# Antibody Recognition of a DUF982 Protein

The target was the DUF982 domain-containing protein from Mesorhizobium.

Target sequence: MHWFNPPVSVKTDRPGRTYGVNHVEGAAEEFMKWPNRGPKWKIQACVDAFEDRVTPQDVRAAFEAAAEEEGML

Starting antibody Fv: VH: QVQLVQSGAEVKKPGASVKVSCKASGYTLTDHYMHWVRQAPGQGLEWVGWINPNSGSTFYAQKFRGRVTMTRDTSISTAYMELSRLRSDDTAVYYCAREDSDDGGYYLAYWGRGTLVTVSS VL: QAVLTQPPSVSGAPGQRVTISCTGSSSNSGGLLFVHWYQQLPGTAPKLLIYGDNNRPSGVPDRFSGSKSGTSASLAITGLQAEDEADYYCQSPDLSLLEKVFGGGTQLTVL

In silico complex, binder last:
């Protein structure tokens, strides 16, 4: 796993439930579920981390920004 | 106990449409995505897409876009998949499957028994 | 056109260990995400066997195990039994298609 810290707590499609996302693999799967995919939706950051072009912590930052834009924080 | 009960087998002619149902019991339909997966005779599993029953949002595999529509009726805890402009290579068993999730990602934890759709002239 | 490659068939004798590989294709720029394994007994629906690379759901015997390294995942079955004769599918998301992808399936024969 490509771990990052601290976890990003995101809403699920289940009311009142959140998940703490703490690795690039989990972030990628959340990106895939989000329907709006605004300008900050950057699943490419996950691909770049798998290829060691960015760090897992860079993915965390991109993921958190995309989650906020999607209304999932 | 979670159960997914699918509608019965269908025989269709090329050019027709089919709508398969999947009734969920033992859980609240809107708490989990529902996926559809098909399997042609003697072939492997092929993912068709998912529906979020809470919002009605959908995502379809590229191969099926323009021909598949997934819907649900939350009042009777039922998901539907409709495939239009049928052709002989759409003959398959169509499964509904409930998505579960945890720290191990998103996986298909419970499956219906399948609905055979046969397309022949 | 992402592909998860599995051997078409594997075989083993009762009591032996077999492995089934699942390898991501070069058509993805990313590695494998979580890999899930499904067992399909003849004439039945698929059943979840392993999820999240190596997690075993309740009711699945501990002789089934999963692992992942790089772009390759493996299902191992130890203490092979006749009832293990089935088709096995790996599944993982494809980041370029944004789709779930199944491997082609592996037919396990118990000799």
């Amino acid at each position: 796993m490509h771990w990052f810290n601290p976890p990003v707590s995101v809403k699920t499609d289940r009311p009142g439930r959140t998940y703490g996302v703490n690795h690039v693999e989990g972030a990628a799967e959340e990106f895939m579920k989000w329907p709006n995919r605004g300008p900050k939706w950057k699943i490419q950051a996950c691909v770049d981390a798998f290829e060691d072009r960015v760090t897992p912590q860079d993915v965390r930052a991109a993921f958190e920004a995309a989650a906020e834009e999607e209304g999932m924080l | 106990q979670v159960q997914l009960v699918q509608s019965g087998a269908e025989v269709k002619k090329p050019g027709a449409s089919v709508k398969v149902s999947c009734k969920a019991s033992g859980y609240t339909l809107t708490d989990h995505y529902m996926h559809w997966v098909r399997q042609a005779p003697g072939q492997g599993l092929e993912w068709v897409g998912w529906i979020n029953p809470n919002s009605g949002s959908t995502f379809y595999a590229q191969k099926f876009r323009g021909r598949v529509t997934m819907t649900r009726d939350t009042s009777i805890s039922t998901a539907y998949m409709e495939l239009s402009r049928l052709r002989s290579d759409d003959t398959a068993v169509y499964y509904c499957a409930r998505e579960d999730s945890d720290d191990g990602g998103y996986y298909l934890a419970y499956w219906g028994r399948g609905t055979l759709v046969t397309v022949s002239s | 056109q992402a592909v998860l490659t599995q051997p078409p068939s594997v075989s083993g004798a009762p009591g032996q260990r077999v492995t089934i590989s699942c390898t991501g294709s070069s058509s993805n720029s990313g590695g494998l995400l979580f890999v899930h394994w499904y067992q399909q007994l003849p004439g039945t629906a698929p059943k979840l066997l392993i999820y999240g690379d190596n997690n075993r759901p309740s009711g699945v015997p501990d002789r089934f195990s999963g692992s992942k390294s790089g772009t390759s995942a493996s299902l191992a079955i130890t203490g092979l039994q006749a009832e293990d004769e089935a088709d096995y599918y790996c599944q993982s998301p494809d980041l370029s298609l944004l789709e779930k992808v199944f491997g082609g399936g592996t037919q396990l024969t118990v000799l």

Every structure and binding outcome described here came from prediction, and nothing was measured in the laboratory.

## Heavy-chain Asp31Asn, Asn52Leu and Tyr106Asp

The first mutant combined heavy-chain Asp31Asn, Asn52Leu and Tyr106Asp (residues are numbered sequentially along each chain). Asp31 in CDR-H1 had rested against target Arg14, and Asn52 in CDR-H2 had grazed target Asp13. Tyr106 in CDR-H3 had lain across target Glu29, Glu30 and Lys33, hydrogen-bonding to Glu30.

The mutant was expected to be a far weaker binder than the starting antibody, which remained the working design. No reliable binding geometry emerged. Placing an aspartate beside two target glutamates may have been costly, but the three mutations could not be judged separately.

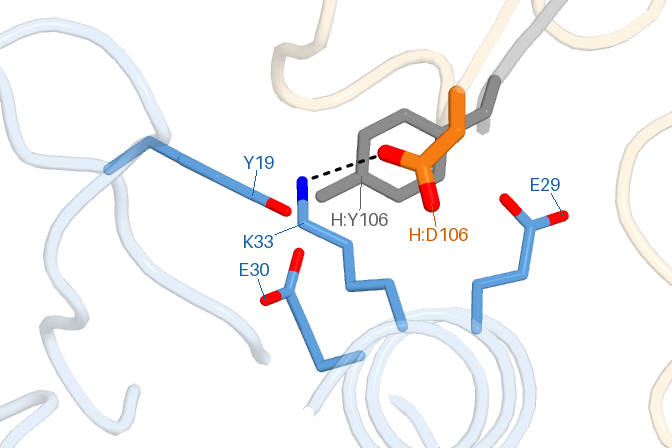
Heavy-chain Tyr106Asp, with the old side chain in gray, the new one in orange, and target Tyr19, Glu29, Glu30 and Lys33 in blue. Throughout, dashed lines are the polar contacts of just the one model drawn; the text follows the consensus of the predictions, so the two can differ.

## Light-chain Leu95Tyr

Light-chain Leu95Tyr altered a CDR-L3 residue that had nestled among target Ala28, Met32, Ile43, Val47 and Phe50. Predicted binding fell sharply, and the leucine was retained. The mutant could not be placed on the target with confidence. This hydrophobic patch, formed by helical residues, probably had too little room for a tyrosine ring and no good partner for its hydroxyl.

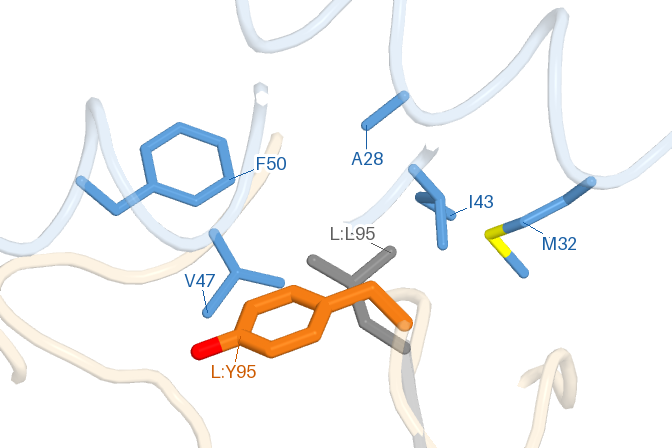
Light-chain Leu95Tyr with target Ala28, Met32, Ile43, Val47 and Phe50.

## Heavy-chain Glu99Gln and Tyr106Asp with light-chain Phe34Leu

Heavy-chain Glu99Gln and Tyr106Asp were joined by light-chain Phe34Leu. Glu99 had formed a salt bridge with target Lys33, Tyr106 had covered target Glu29, Glu30 and Lys33, and Phe34 in CDR-L1 had contacted target Met1 and His23.

This combination was expected to be a weaker binder and was set aside. Heavy-chain Gln99 only brushed target Asp13 and Lys33. Heavy-chain Asp106 made its own salt bridge to Lys33 and a backbone hydrogen bond with target Glu29, but sat near the like charges of Glu29 and Glu30. Light-chain Leu34 kept the old contacts and added target Glu25 and Glu29. Repulsion and the loss of the original salt bridge plausibly outweighed these gains.

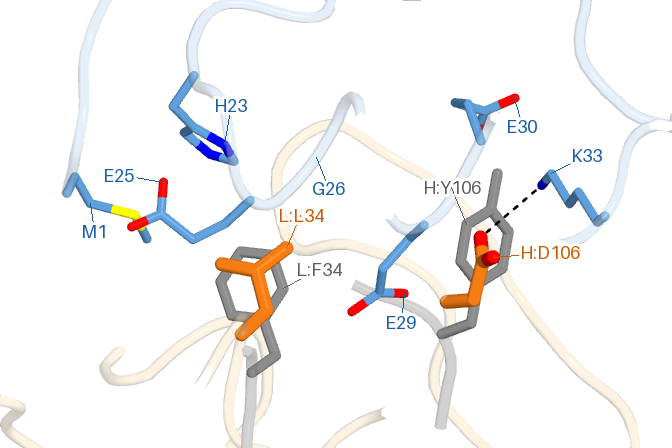
Light-chain Phe34Leu and heavy-chain Tyr106Asp with target Met1, His23, Glu25, Gly26, Glu29, Glu30 and Lys33.

## Light-chain Lys100Tyr

Light-chain Lys100Tyr replaced a CDR-L3 lysine that had made only glancing contact with target Glu29. The result was expected to be a stronger binder, and it became the working design.

The tyrosine lay against target Met32 and hydrogen-bonded to target Lys33. Elsewhere, heavy-chain Tyr33 gained a hydrogen bond to the backbone of Lys33, and light-chain Ser29 reached target Glu51. The benefit may have come from adding nonpolar surface beside Met32 while removing a positive charge near Lys33.

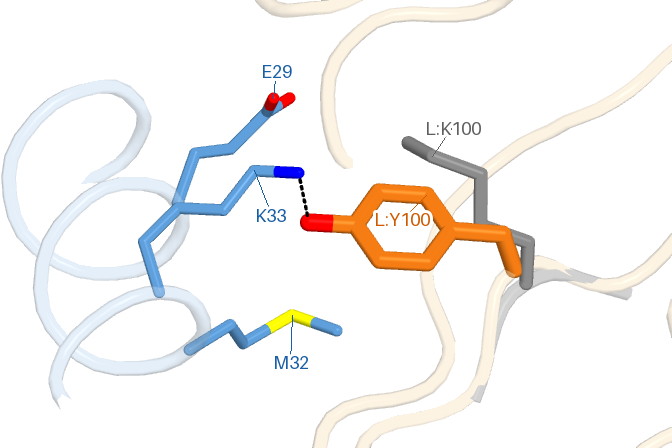
Light-chain Lys100Tyr with target Glu29, Met32 and Lys33.

## Heavy-chain His35Gln

Heavy-chain His35Gln changed a residue that had scarcely reached target Lys33. Predicted binding was about the same, so the histidine stayed. The glutamine was equally peripheral. Heavy-chain Asn54 gained a hydrogen bond to the backbone of target Asp13, and heavy-chain Glu99 a salt bridge to target Arg14, while heavy-chain Asp31 and Tyr33 lost their packing against that loop. These shifts may have roughly cancelled.

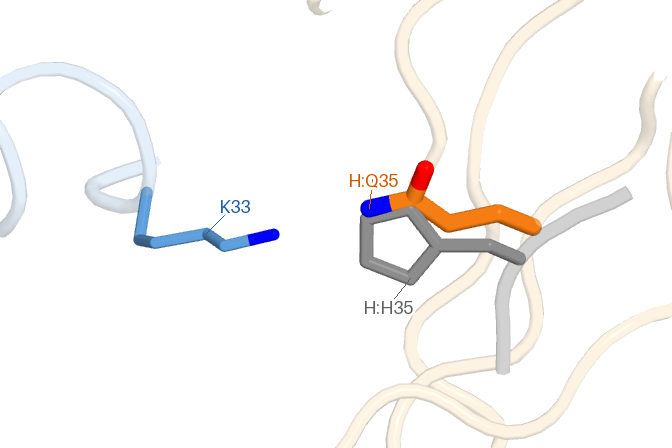
Heavy-chain His35Gln beside target Lys33.

## Light-chain Leu33Lys

Light-chain Leu33Lys put a charged residue where a CDR-L1 leucine had touched target Glu25, Ala28 and Phe50. A weaker binder was predicted, and the mutation was dropped. The lysine retained only the contact with Phe50 and formed no salt bridge with Glu25. Despite the nearby acid, the site appeared to favor a branched nonpolar side chain.

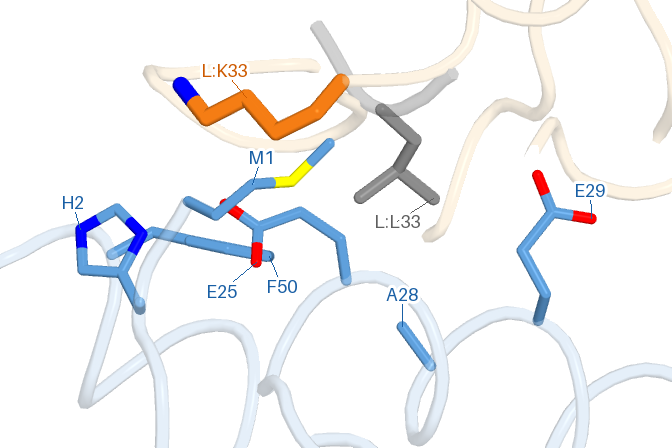
Light-chain Leu33Lys with target Met1, His2, Glu25, Ala28, Glu29 and Phe50.

## Heavy-chain Tyr33His

Heavy-chain Tyr33His exchanged one ring for another in CDR-H1. The tyrosine had leaned on target Asp13 and Lys33 and hydrogen-bonded to the backbone of the latter.

This mutant was expected to bind more strongly and was carried forward. The histidine kept both packing contacts and traded the bond to Lys33 for hydrogen bonding with Asp13, including a backbone interaction. Its smaller ring, with nitrogens able to donate hydrogen bonds, probably suited this acidic loop residue better.

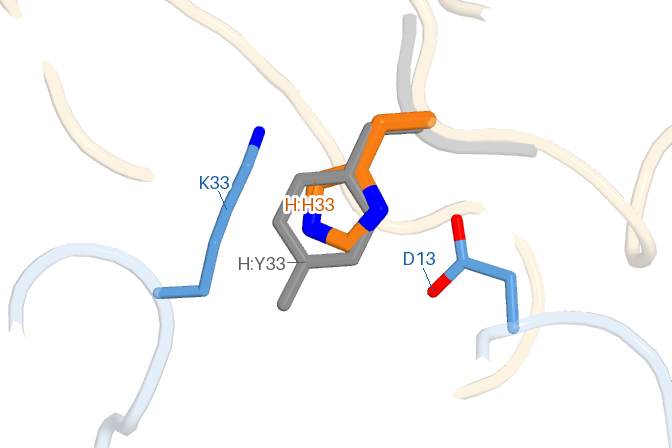
Heavy-chain Tyr33His with target Asp13 and Lys33.

## Heavy-chain Asp31Arg with light-chain Phe34Tyr and Pro93Thr

Heavy-chain Asp31Arg was combined with light-chain Phe34Tyr and Pro93Thr. Asp31 had contacted target Arg14. Phe34 had touched target Met1 and His23 and shared a backbone hydrogen bond with target Glu29, while Pro93 had sat against target Glu29 and Met32.

The prediction was for a much weaker binder, leaving the working design unchanged. No dependable complex was obtained. An arginine facing target Arg14 could have been repelled, and losing the proline could have loosened CDR-L3, although neither effect was isolated.

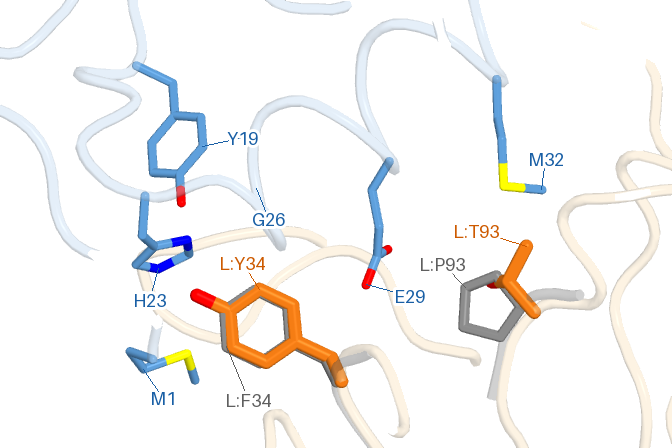
Light-chain Phe34Tyr and Pro93Thr, overlaid on the earlier design's pose, with target Met1, Tyr19, His23, Gly26, Glu29 and Met32.

## Heavy-chain Ser101Asn

Heavy-chain Ser101Asn enlarged a CDR-H3 residue that had no consistent contact with the target. The mutant was expected to bind about as well as the working design and was not adopted. The asparagine merely skimmed target Thr12 and Tyr19, apparently too lightly to matter.

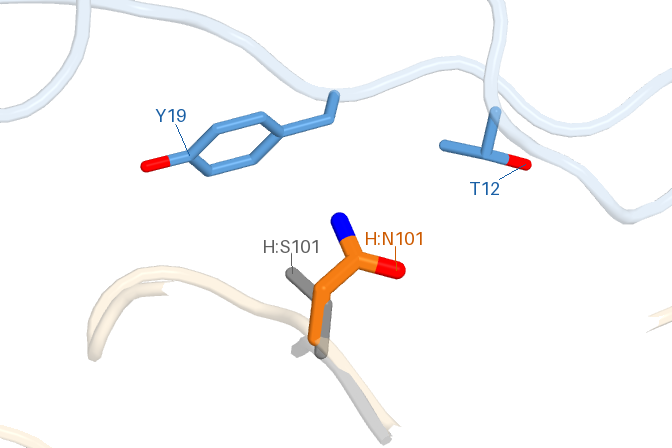
Heavy-chain Ser101Asn with target Thr12 and Tyr19.

## Heavy-chain Asp31Lys

Heavy-chain Asp31Lys reversed the charge of the residue lying against target Arg14. This single mutation was expected to give a far weaker binder, and the aspartate was kept.

The lysine made only marginal contact with target Arg14 and Pro15. Heavy-chain His33 lost its backbone hydrogen bond with target Asp13, although light-chain Leu95 gained contact with target Val47. Repulsion from Arg14 probably unsettled the hold of CDR-H1 on this loop, a reading consistent with the earlier mutants that lacked the aspartate.

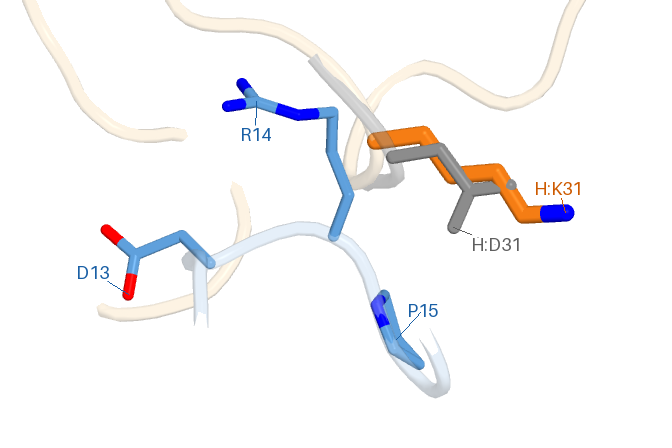
Heavy-chain Asp31Lys with target Asp13, Arg14 and Pro15.

## Light-chain Leu98Phe

Light-chain Leu98Phe introduced a ring where a CDR-L3 leucine had met target Met32 and Trp41. Binding was predicted to weaken, so the working design kept its leucine. The phenylalanine preserved both contacts and extended to target Arg37 and Ile43. The contacts alone did not explain the loss, though the rigid ring may have fitted less comfortably.

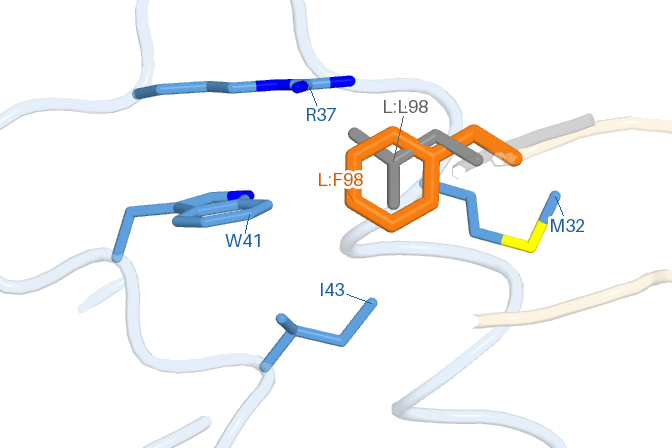
Light-chain Leu98Phe with target Met32, Arg37, Trp41 and Ile43.

## Heavy-chain Phe59Glu and Ser101Gly with light-chain Tyr100Val

Heavy-chain Phe59Glu and Ser101Gly came together with light-chain Tyr100Val. Phe59 in CDR-H2 had grazed target Arg37, Ser101 had lacked a steady partner, and Tyr100 by this stage had only rested on target Met32.

Expected to be a stronger binder, this mutant became the working design with all three mutations. Heavy-chain Glu59 formed a salt bridge with target Arg37, while heavy-chain Gly101 and light-chain Val100 lightly touched target Arg14 and Met32, respectively. Heavy-chain Asp31 and His32 both gained hydrogen bonds with Arg14. In exchange, heavy-chain Tyr106 lost a backbone hydrogen bond with target Glu29, and light-chain Leu95 lost contact with Met32. Closer engagement of the target's arginines was a likely source of the gain, but no single mutation could be credited.

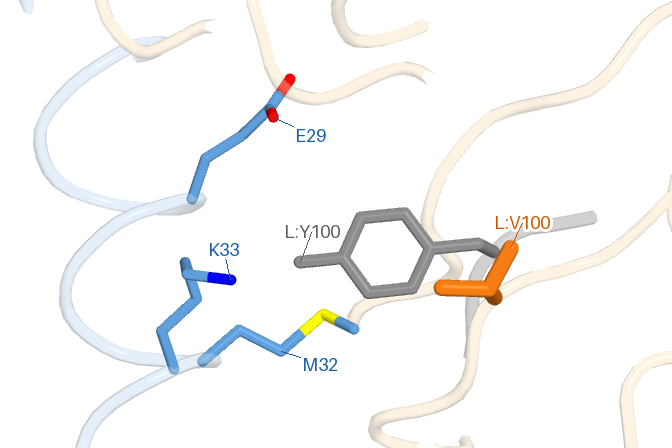
Light-chain Tyr100Val with target Glu29, Met32 and Lys33.

## Heavy-chain Asp31Arg with light-chain Asp94Ile and Leu98Gln

Heavy-chain Asp31Arg reappeared alongside light-chain Asp94Ile and Leu98Gln. Asp31 had held target Arg14 through packing and a backbone hydrogen bond, Asp94 had brushed target Met32, and Leu98 had lain against target Trp41.

A far weaker binder was expected, and none of the mutations was kept. The mutant's position on the target was too uncertain to assign contacts. A positive charge facing Arg14 was again suspect, and a polar glutamine beside Trp41 may have added to the cost.

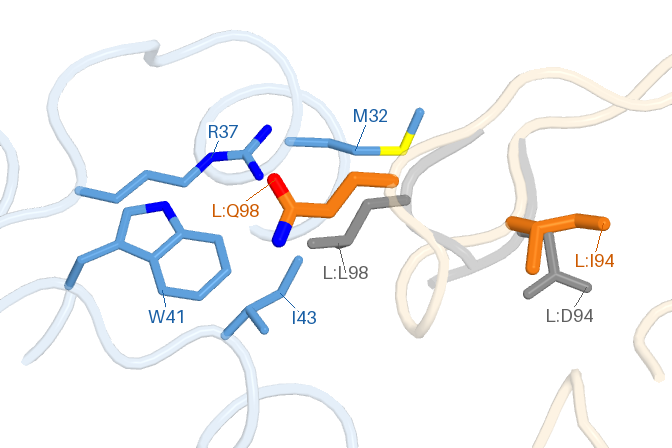
Light-chain Leu98Gln and Asp94Ile, overlaid on the earlier design's pose, with target Met32, Arg37, Trp41 and Ile43.

## Heavy-chain His32Tyr, Trp50Asn and Tyr106Lys

Heavy-chain His32Tyr, Trp50Asn and Tyr106Lys altered all three CDRs of that chain. His32 had touched and hydrogen-bonded to target Arg14, and Trp50 had covered target Met32 and Lys33. Tyr106 had contacted target Glu30 and Lys33, with a hydrogen bond to the glutamate.

The mutant was expected to bind more weakly and was discarded. Heavy-chain Tyr32 still touched Arg14 but lacked the hydrogen bond, and heavy-chain Asn50 made no lasting contact. Heavy-chain Lys106 gained a salt bridge with Glu30 and a backbone hydrogen bond with target Glu29, yet approached the like charge of Lys33. Either charge at position 106 thus met both a partner and a repelling neighbor. This suggested that neutral tyrosine suited the site, though the position was never mutated alone.

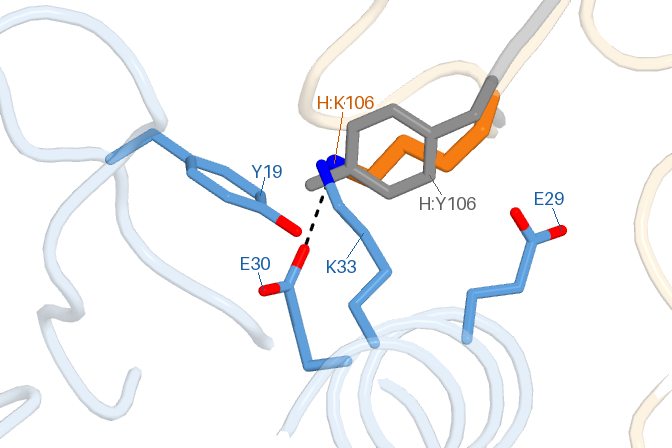
Heavy-chain Tyr106Lys with target Tyr19, Glu29, Glu30 and Lys33.

## Light-chain Leu33Phe

Light-chain Leu33Phe replaced a leucine that by then touched target Glu25, Ala28, Glu29 and Phe50. The prediction was again for a weaker binder, and the leucine remained.

The phenylalanine kept all of those contacts except Glu29, and neighboring light-chain Phe34 lost its backbone hydrogen bond with that residue. Gains elsewhere, including a backbone hydrogen bond between heavy-chain Tyr106 and Glu29, evidently did not compensate. Taken with the lysine mutant, this suggested that leucine's shape mattered as well as its hydrophobicity.

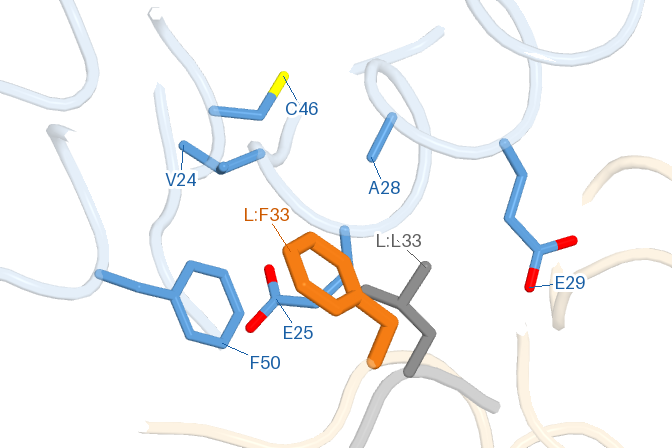
Light-chain Leu33Phe with target Val24, Glu25, Ala28, Glu29, Cys46 and Phe50.

## The final design

The best design carried heavy-chain Tyr33His, Phe59Glu and Ser101Gly, together with light-chain Lys100Val, reached by way of tyrosine. It was expected to be a far stronger binder than the starting antibody.

Final sequence: VH: QVQLVQSGAEVKKPGASVKVSCKASGYTLTDHHMHWVRQAPGQGLEWVGWINPNSGSTEYAQKFRGRVTMTRDTSISTAYMELSRLRSDDTAVYYCAREDGDDGGYYLAYWGRGTLVTVSS VL: QAVLTQPPSVSGAPGQRVTISCTGSSSNSGGLLFVHWYQQLPGTAPKLLIYGDNNRPSGVPDRFSGSKSGTSASLAITGLQAEDEADYYCQSPDLSLLEVVFGGGTQLTVL

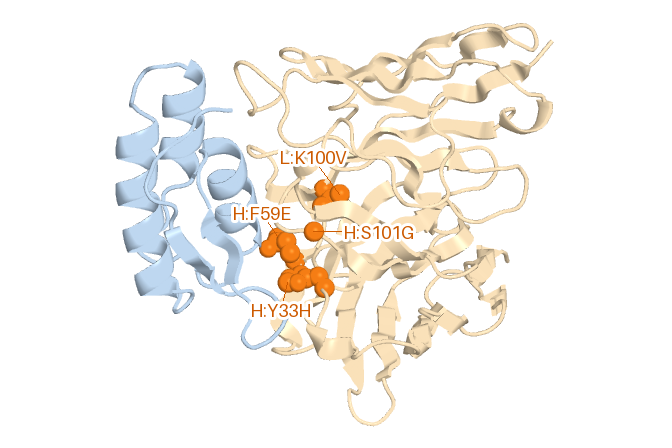
The whole final complex, with the target in pale blue, the antibody in pale orange, and side chains that differ from the start as orange spheres.

## What the target wanted from a binder

On the heavy chain, the predictions favored polar side chains matched to the target's charges. Asp31 and His32 engaged target Arg14, supported by a salt bridge from heavy-chain Asp102, and His33 hydrogen-bonded to target Asp13. Glu59 paired with target Arg37 and Glu99 with target Lys33. The neutral aromatics Trp50 and Tyr106 covered the helix bearing target Glu30, Met32 and Lys33. Among these preferences, only Asp31 and His33 were backed by single mutations.

On the light chain, the predictions favored leucines at positions 33, 95 and 98, facing the hydrophobic surface around target Ala28, Trp41, Ile43 and Phe50. Light-chain Phe34 and Pro93 flanked target Glu29, and an uncharged residue appeared preferable to lysine at light-chain position 100.

The predictions argued most clearly against a positive charge at heavy-chain position 31, an aromatic ring in place of any of the three light-chain leucines, and a lysine at light-chain position 33. More tentatively, they disfavored either charge at heavy-chain position 106.